Interviewer: The target is 3-phospho-D-glycerate guanylyltransferase from Novosphingobium, with the sequence MTIWALIPVKARGRGKTRLAPALPPHERDRLVEAMLSRVIEAAAGAVDRTILLGPPRGALPFIFDDGDGLNAALENALAILSRGAPPDRLIVIAGDLPRLDAQDLRQLAALPACTLGIATDRHGTGTNALSLPLPKAAGFRFQYGAGSAGLHRAAAETLGLNAVTITTSGLAKDIDEPADLADAEHLFALAN

The starting minibinder is MSKRVKKIVKKLRKALKEEFPGAKIKIKPEKEDKDFIYLKITVELDGKKLLDTRIKQLKKNKKN

The two are predicted to dock like this:
């Protein structure tokens, strides 16, 4: 069984603008990069290959699609991966999970072949990760945005897949607004 | 080179310039297969290769 991770990323210095009241630009940039590095490290401990989706980041493997938003980029990336030599499972992972570790991702990786995994945010309404069995999920419709957890469950069911929710603190705790920064304190101490 | 490929190369070059300021960037479309167009990317700064890779793009990308 081969398992790959796909991590959407924005260009350096972009994103997390809702943190501006709490963090100056260079501190925001540093936090974003520290979280991304943690997510990449967690994936390296859990999957066979990690691919970034977006603009290039150093020499890291990437799919370039600077298209019309996250859902379109993910649709294109899934098509690229499905038409090649696809993995048995693709895990799509948010880059802003400061407490993610490999064990969280192994729970997503260990799902049965007819099961699609959904890791929700702390509110149970958004999506912080998806575990897609391939090729069965090659037609999966990405619907990130408001209420995406429910929309992704419905999309899985439309494909005849069993949709399950995976809940861990590492998968649930994303950083989007100043109140979330308590979950990233360990990254501030390391990022001198 | 098709209009779509030219647009992709232009956007990719901009993104590479942002990631590797001051570097010499070469992007070359390579031979296609049934499903993909391959782009070879070389990034050099002061005689050193910072990136030397190939990426895939879908051949019949849909557009509006």
């Amino acid at each position: 069984m081969t398992i790959w991770a796909l991590i959407p990323v924005k260009a350096r210095g972009r994103g997390k603008t809702r943190l501006a009241p709490a963090l100056p630009p260079h501190e925001r940039d540093r936090l974003v990069e520290a979280m991304l590095s943690r997510v990449i490290e967690a994936a390296a401990g859990a999957v066979d290959r990690t691919i970034l989706l977006g603009p290039p980041r150093g020499a890291l493997p990437f799919i370039f699609d600077d298209g019309d938003g996250l859902n379109a980029a993910l649709e294109n990336a899934l098509a690229i991966l499905s038409r090649g030599a696809p993995p048995d499972r693709l895990i799509v992972i948010a880059g802003d999970l400061p407490r993610l570790d490999a064990q969280d991702l192994r729970q997503l990786a260990a799902l049965p072949a007819c099961t699609l995994g959904i890791a929700t945010d702390r509110h149970g309404t958004g999506t912080n990760a998806l575990s897609l069995p391939l090729p069965k999920a090659a037609g999966f419709r990405f619907q990130y945005g408001a209420g995406s957890a429910g929309l992704h469950r419905a999309a899985a069911e439309t494909l005849g897949l069993n949709a399950v929710t995976i809940t861990t603190s590492g998968l649930a705790k994303d950083i989007d607004e100043p109140a979330d920064l308590a979950d990233a304190e360990h990254l501030f101490a390391l990022a001198n | 080179m098709s209009k779509r490929v030219k647009k992709i190369v232009k956007k990719l070059r901009k993104a590479l310039k942002e990631e590797f300021p001051g570097a010499k960037i070469k992007i070359k479309p390579e031979k296609e297969d049934k499903d993909f167009i391959y782009l070879k990317i070389t990034v050099e700064l002061d005689g050193k290769k910072l990136l030397d890779t190939r990426i895939k793009q879908l051949k019949k990308n849909k557009k509006n």

Designer: All structures and binding effects here are computed, and none comes from an experiment.

Interviewer: The first mutant is E19->I/L50->A/Q57->N. What do those binder residues touch?

Designer: E19, in the helix, forms a salt bridge with target R12, hydrogen-bonds to the G58 backbone and lies against P56 and R57. In the third strand, L50 grazes target A59 and Q57 hydrogen-bonds to the target's F64 backbone. The mutant underperforms the start badly in silico, with no reliable binding position. Isoleucine cannot make glutamate's polar contacts, a plausible cause, though the other changes may contribute.

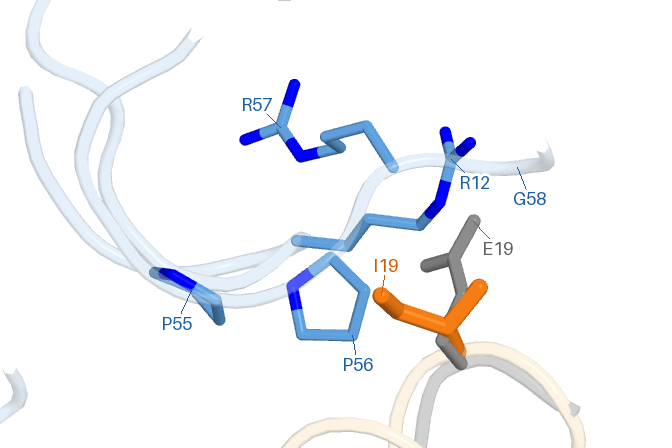
E19->I laid onto the earlier pose near target R12 and P55 to G58, with the old side chain gray, the new one orange and target residues blue. In every panel, a dashed line is a polar contact in that particular model; the text follows the consensus of the predictions, so the two can differ.

Interviewer: What about L12->M/D35->Q?

Designer: The binder's helical L12 rests on target F62 and F64, and its loop residue D35 sits against target R83. In silico this pair underperforms by a wide margin, and its placement is uncertain. Methionine may fit the aromatic rings less well, or the lost charge near R83 may matter.

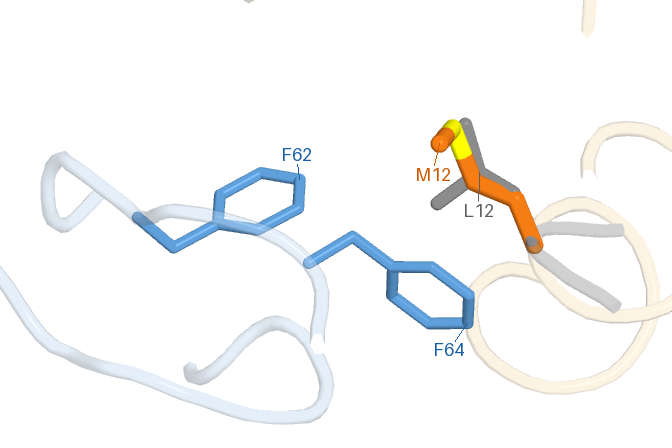
L12->M beside target F62 and F64.

Interviewer: And L12->S/L58->F?

Designer: L12 covers those phenylalanines, while binder L58, in the third strand, nestles against N76, A79, I80 and R83 on a target helix. The mutant heavily underperforms in silico and finds no convincing pose. Serine offers little hydrophobic surface and phenylalanine may be too bulky, so either could be responsible.

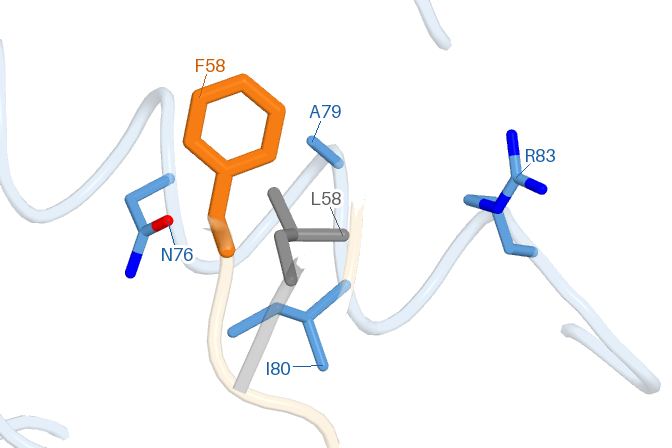
L58->F with target N76, A79, I80 and R83.

Interviewer: How does K7->R/P29->V fare?

Designer: Neither K7, in the binder's helix, nor P29, in its first strand, keeps a contact with the target. Together the changes outperform the start in silico, making this the current lead. R7 just brushes target D66, and V29 stays clear. Valine suits a strand better than proline, so the gain might come through the binder's fold, but the contacts explain little.

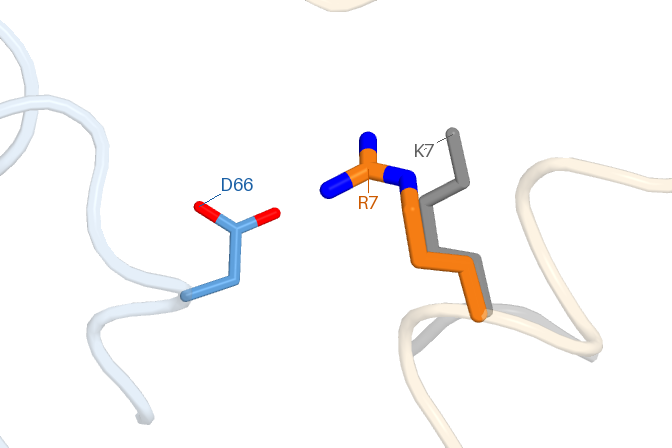
K7->R near target D66.

Interviewer: From that lead, what happens with K11->P/I41->H?

Designer: Binder K11 lies along target F64 and D66 and hydrogen-bonds to the D66 backbone. I41, in the second strand, skims target F62. The mutant underperforms severely in silico, without a dependable pose. Proline probably disrupts the helix as well as removing the hydrogen bond, and histidine may disturb hydrophobic packing.

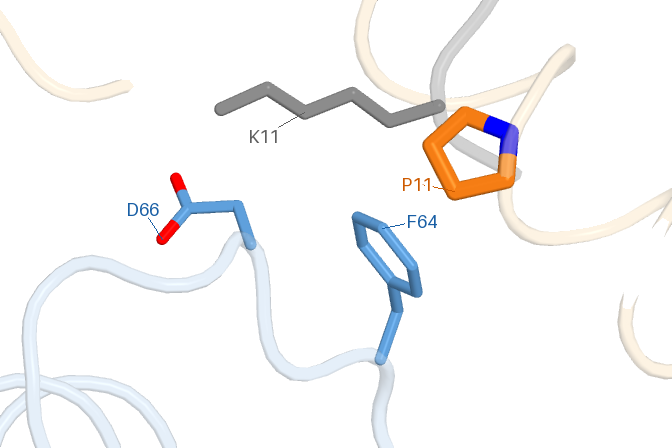
K11->P beside target F64 and D66.

Interviewer: Take L12->R/L51->A.

Designer: Binder L12 meets target F62 and F64, and L51, in the third strand, meets target A59. The result is far below the current lead, underperforming in silico with no trustworthy placement. Burying a charge on the aromatic patch is likely costly, and alanine gives less cover for A59.

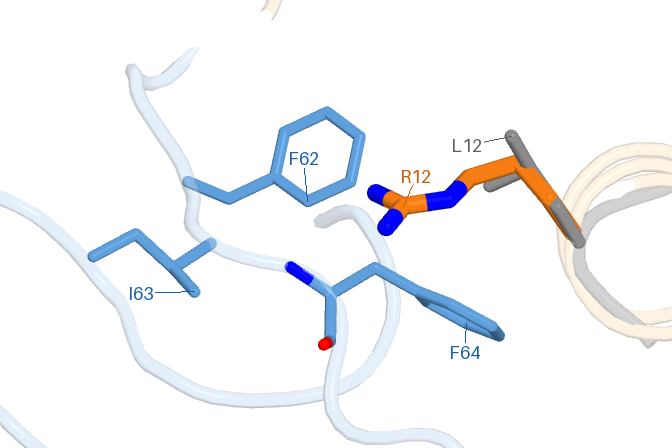
L12->R laid onto the earlier pose, with target F62, I63 and F64.

Interviewer: What does E19->P do alone?

Designer: It replaces the binder glutamate that engages target R12 and the P56 to G58 loop. This single change underperforms drastically in silico, and the prediction cannot settle on a pose. Losing the salt bridge and hydrogen bond could explain that, although proline may also distort the helix.

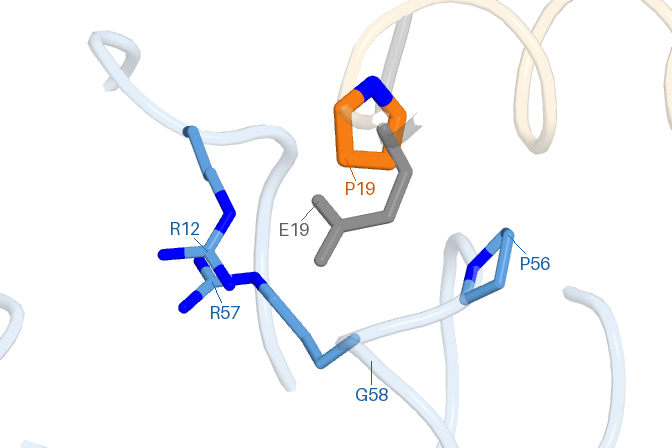
E19->P laid onto the earlier pose, with target R12, P56, R57 and G58.

Interviewer: How about L12->I/N61->D?

Designer: Binder L12 spans target F62 and F64, while N61, in the tail loop, has no lasting partner. In silico, the mutant underperforms by a lot. I12 keeps F64 but loses F62, and D61 touches nothing consistently. Binder K11 trades its hydrogen bond to target D66 for a salt bridge, K56 gains hydrogen bonds to the target's I80 and R83 backbones, and L58 leaves target A79. Leucine's shape may matter as much as its hydrophobicity, though the added negative charge could also hurt.

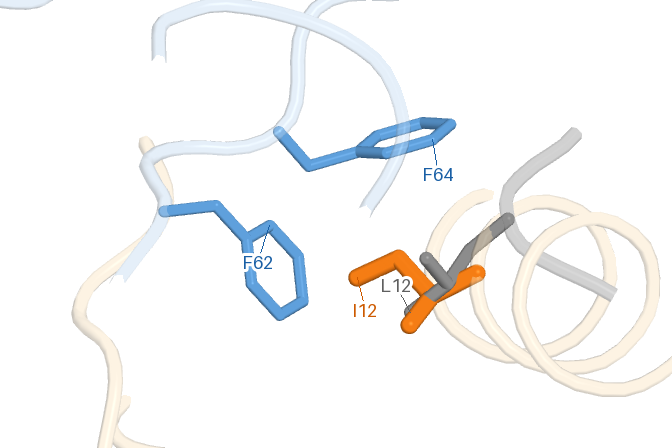
L12->I with target F62 and F64.

Interviewer: Next is L50->R/I55->A.

Designer: Both are in the binder's third strand, L50 glancing off target A59 and I55 leaning on target F62. The mutant underperforms in silico, plainly but less steeply. R50 still grazes A59, whereas A55 loses touch with the target. Binder Q57 recovers its hydrogen bond to the target's F64 backbone, but that seems not to make up for uncovering part of F62.

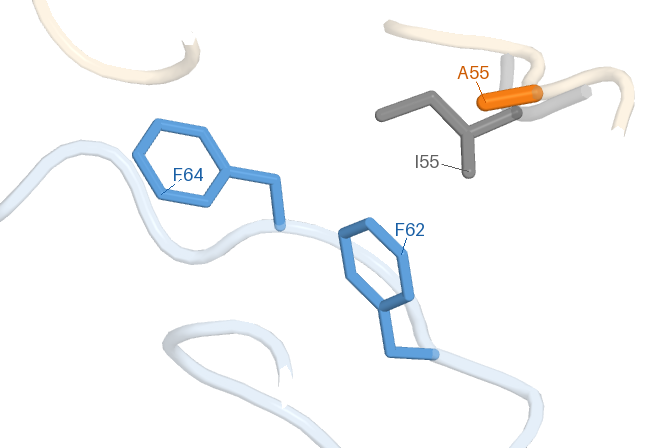
I55->A near target F62 and F64.

Interviewer: What comes of K62->V?

Designer: K62, in the binder's tail, lies against target E75. Valine outperforms it in silico, and this mutant becomes the current lead. The V62 backbone hydrogen-bonds to target N76, binder N61 also contacts and hydrogen-bonds to N76, and binder Q57 regains its bond to the target's F64 backbone. Since valine's bond uses its backbone, I infer that it helps by positioning the tail.

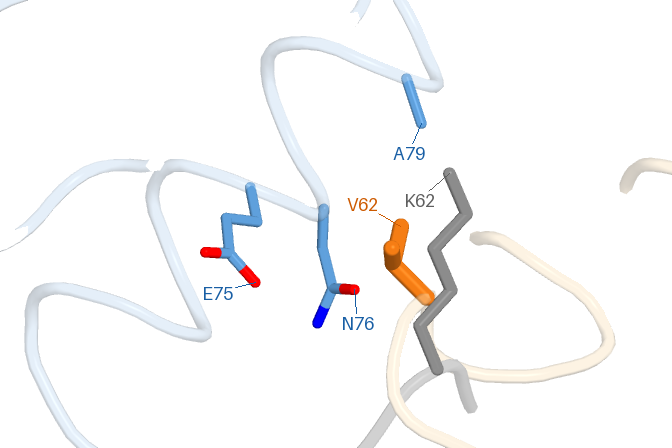
K62->V with target E75, N76 and A79.

Interviewer: And Q57->K on that background?

Designer: Binder Q57 makes that hydrogen bond to the target's F64 backbone. With lysine, the design underperforms sharply in silico. K57 keeps the bond and adds salt bridges to target D66 and D68, but the lead's links from binder R4 to D66 and from N61 to D68 disappear, as does L58's contact with target A79. The lysine may be competing for aspartates that already have partners.

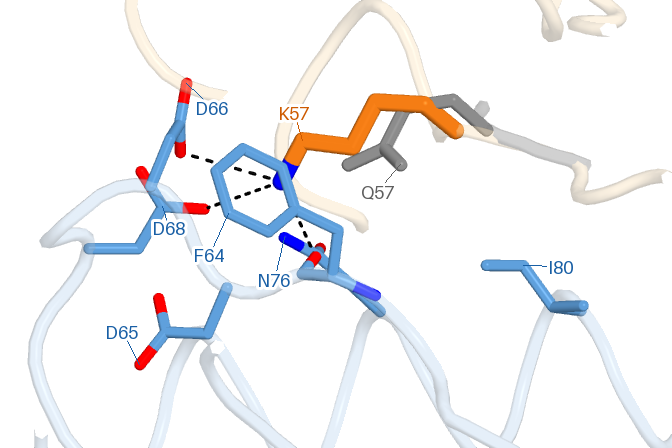
Q57->K among target F64, D65, D66, D68, N76 and I80.

Interviewer: Consider K11->H/L58->N.

Designer: Binder K11 reaches across target F64 to D66, and L58 sits on target N76, A79 and I80. This combination greatly underperforms in silico, leaving its pose unresolved. Histidine lacks lysine's reach, and asparagine probably suits the hydrophobic A79 and I80 poorly. I cannot separate the effects.

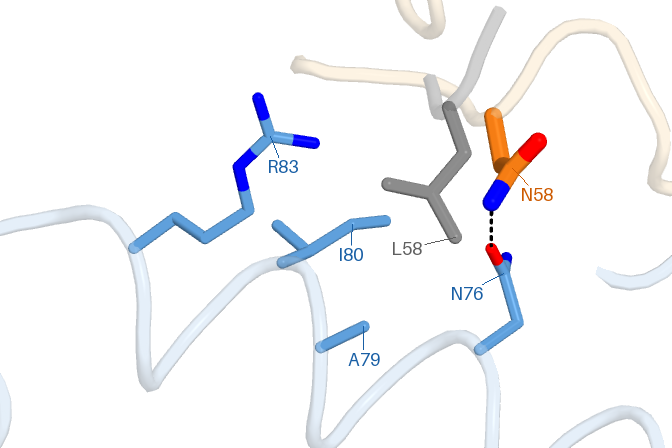
L58->N with target N76, A79, I80 and R83.

Interviewer: What about L58->K/V62->K?

Designer: Binder L58 occupies that same helical patch, and V62 bonds to target N76 through its backbone. The mutant underperforms in silico by a large margin. K58 retains N76 and A79 but loses I80, while K62 comes away from the target. Binder N61 loses its bonds to target D68 and N76, and R4 its bridge to D66. New contacts appear, from binder D33 to target R83, F36 to A79 and K56 to the I80 backbone, without compensating. Restoring K62 undoes an earlier gain, so K58 need not account for the whole drop.

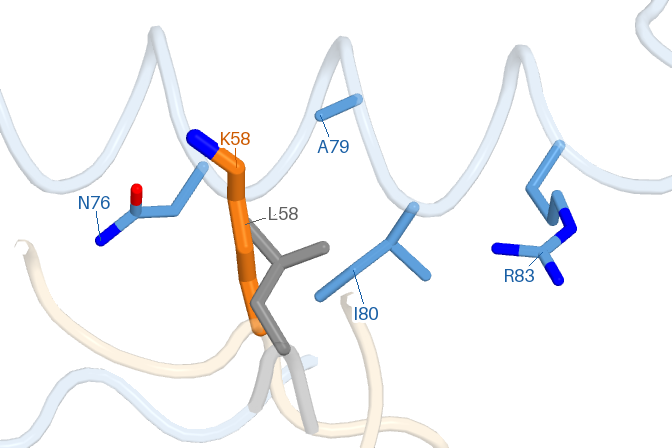
L58->K with target N76, A79, I80 and R83.

Interviewer: How does L45->K/K56->R/K59->Q compare?

Designer: Binder K56, in the third strand, rests against target I80. L45, in the second strand, and K59, in the tail, have no regular partners. The mutant outperforms the current lead in silico and takes its place. R56 keeps I80, K45 and Q59 stay off the target, and binder L58 picks up target R83. That hints at better seating against the target helix, without showing which change causes it.

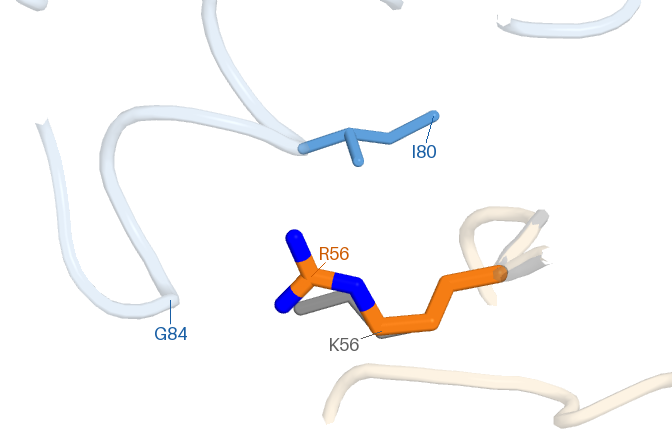
K56->R near target I80 and G84.

Interviewer: Then R4->T/L58->Y/N64->S?

Designer: In the binder, helical R4 pairs with target D66, L58 contacts target N76, A79, I80 and R83, and terminal N64 touches target R141. Here the design strongly underperforms in silico. T4 and S64 both lose contact, Y58 keeps only A79 and I80, and binder V62 gives up its bond to N76. Tyrosine's bulk may displace the tail, but the missing salt bridge is also a candidate.

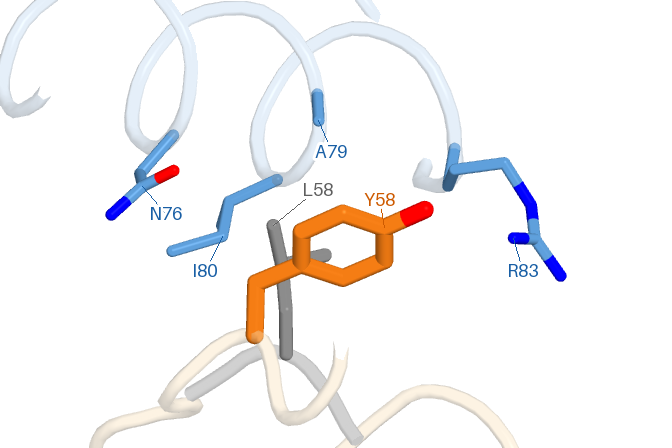
L58->Y with target N76, A79, I80 and R83.

Interviewer: What is the effect of E19->R?

Designer: Binder E19 still pairs with target R12, bonds to the G58 backbone and touches P56 and R57. Reversing its charge makes the design underperform dramatically in silico, with no credible pose. Arginine would face the target's own arginines. Every replacement tried here removes the carboxylate and loses the pose, which suggests that group is an anchor.

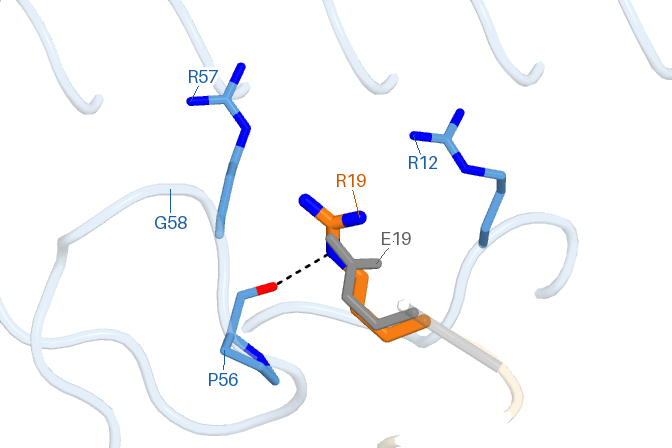
E19->R with target R12, P56, R57 and G58.

Interviewer: And changing R56->K?

Designer: Binder R56 lies against target I80. The mutant roughly matches the current lead in silico, so the lead keeps arginine. K56 makes the same contact, presumably because either side chain offers a long hydrocarbon stem. The earlier gain therefore more likely comes from L45->K, K59->Q or both.

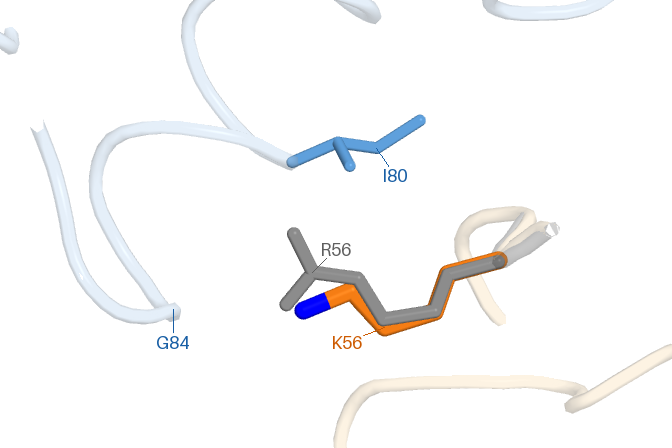
R56->K near target I80 and G84.

Interviewer: What happens with F20->L?

Designer: F20, in the loop after the binder's helix, covers target G58. Leucine underperforms it in silico by a clear but moderate amount. L20 no longer holds any target contact. Glycine leaves the backbone exposed, and a broad, flat ring probably reaches it better.

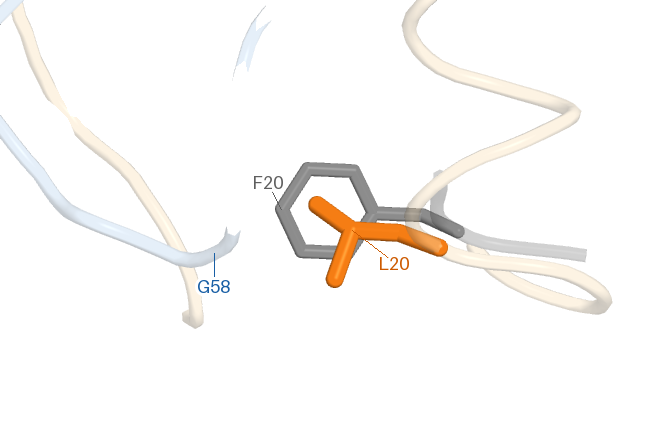
F20->L beside target G58.

Interviewer: Which design is best overall?

Designer: The one carrying K7->R/P29->V/L45->K/K56->R/K59->Q/K62->V. It far outperforms the start in silico and has a confidently predicted interface, though real binding is unknown. Its sequence is MSKRVKRIVKKLRKALKEEFPGAKIKIKVEKEDKDFIYLKITVEKDGKKLLDTRIRQLQKNVKN

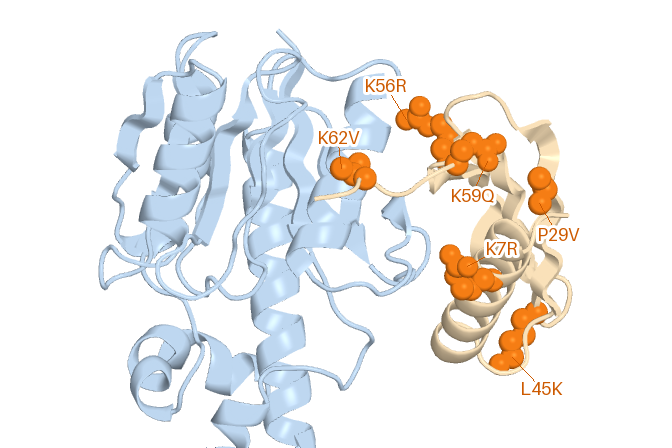
The whole final complex, with the target pale blue, the binder pale orange and side chains that differ from the start as orange spheres.

Interviewer: So what does this target want from a binder?

Designer: The predictions favor hydrophobic cover for target F62 and F64, supplied by binder L12, A15 and I55, with K11 stretching across F64 to D66. On the target loop from P56 to A59, they favor an acidic residue at binder position 19, paired with target R12, and an aromatic ring at 20, with L16 and L51 alongside. These positions have the clearest support at 19 and 20, where single changes lower predicted binding.

Against the target helix, the preference is for leucine at binder 58, flanked by F36, with lysine or arginine at 56 and D35 facing target R83. Valine at 62 appears to help the tail hydrogen-bond to target N76, while binder R4 pairs with target D66.

The predictions argue against proline in the binder's helix, a positive charge at 19, and lysine at 57, whose new salt bridges come at the expense of existing contacts. Every replacement tried for L12 or L58 also fares much worse, though always alongside other changes, so keeping both leucines is the cautious reading.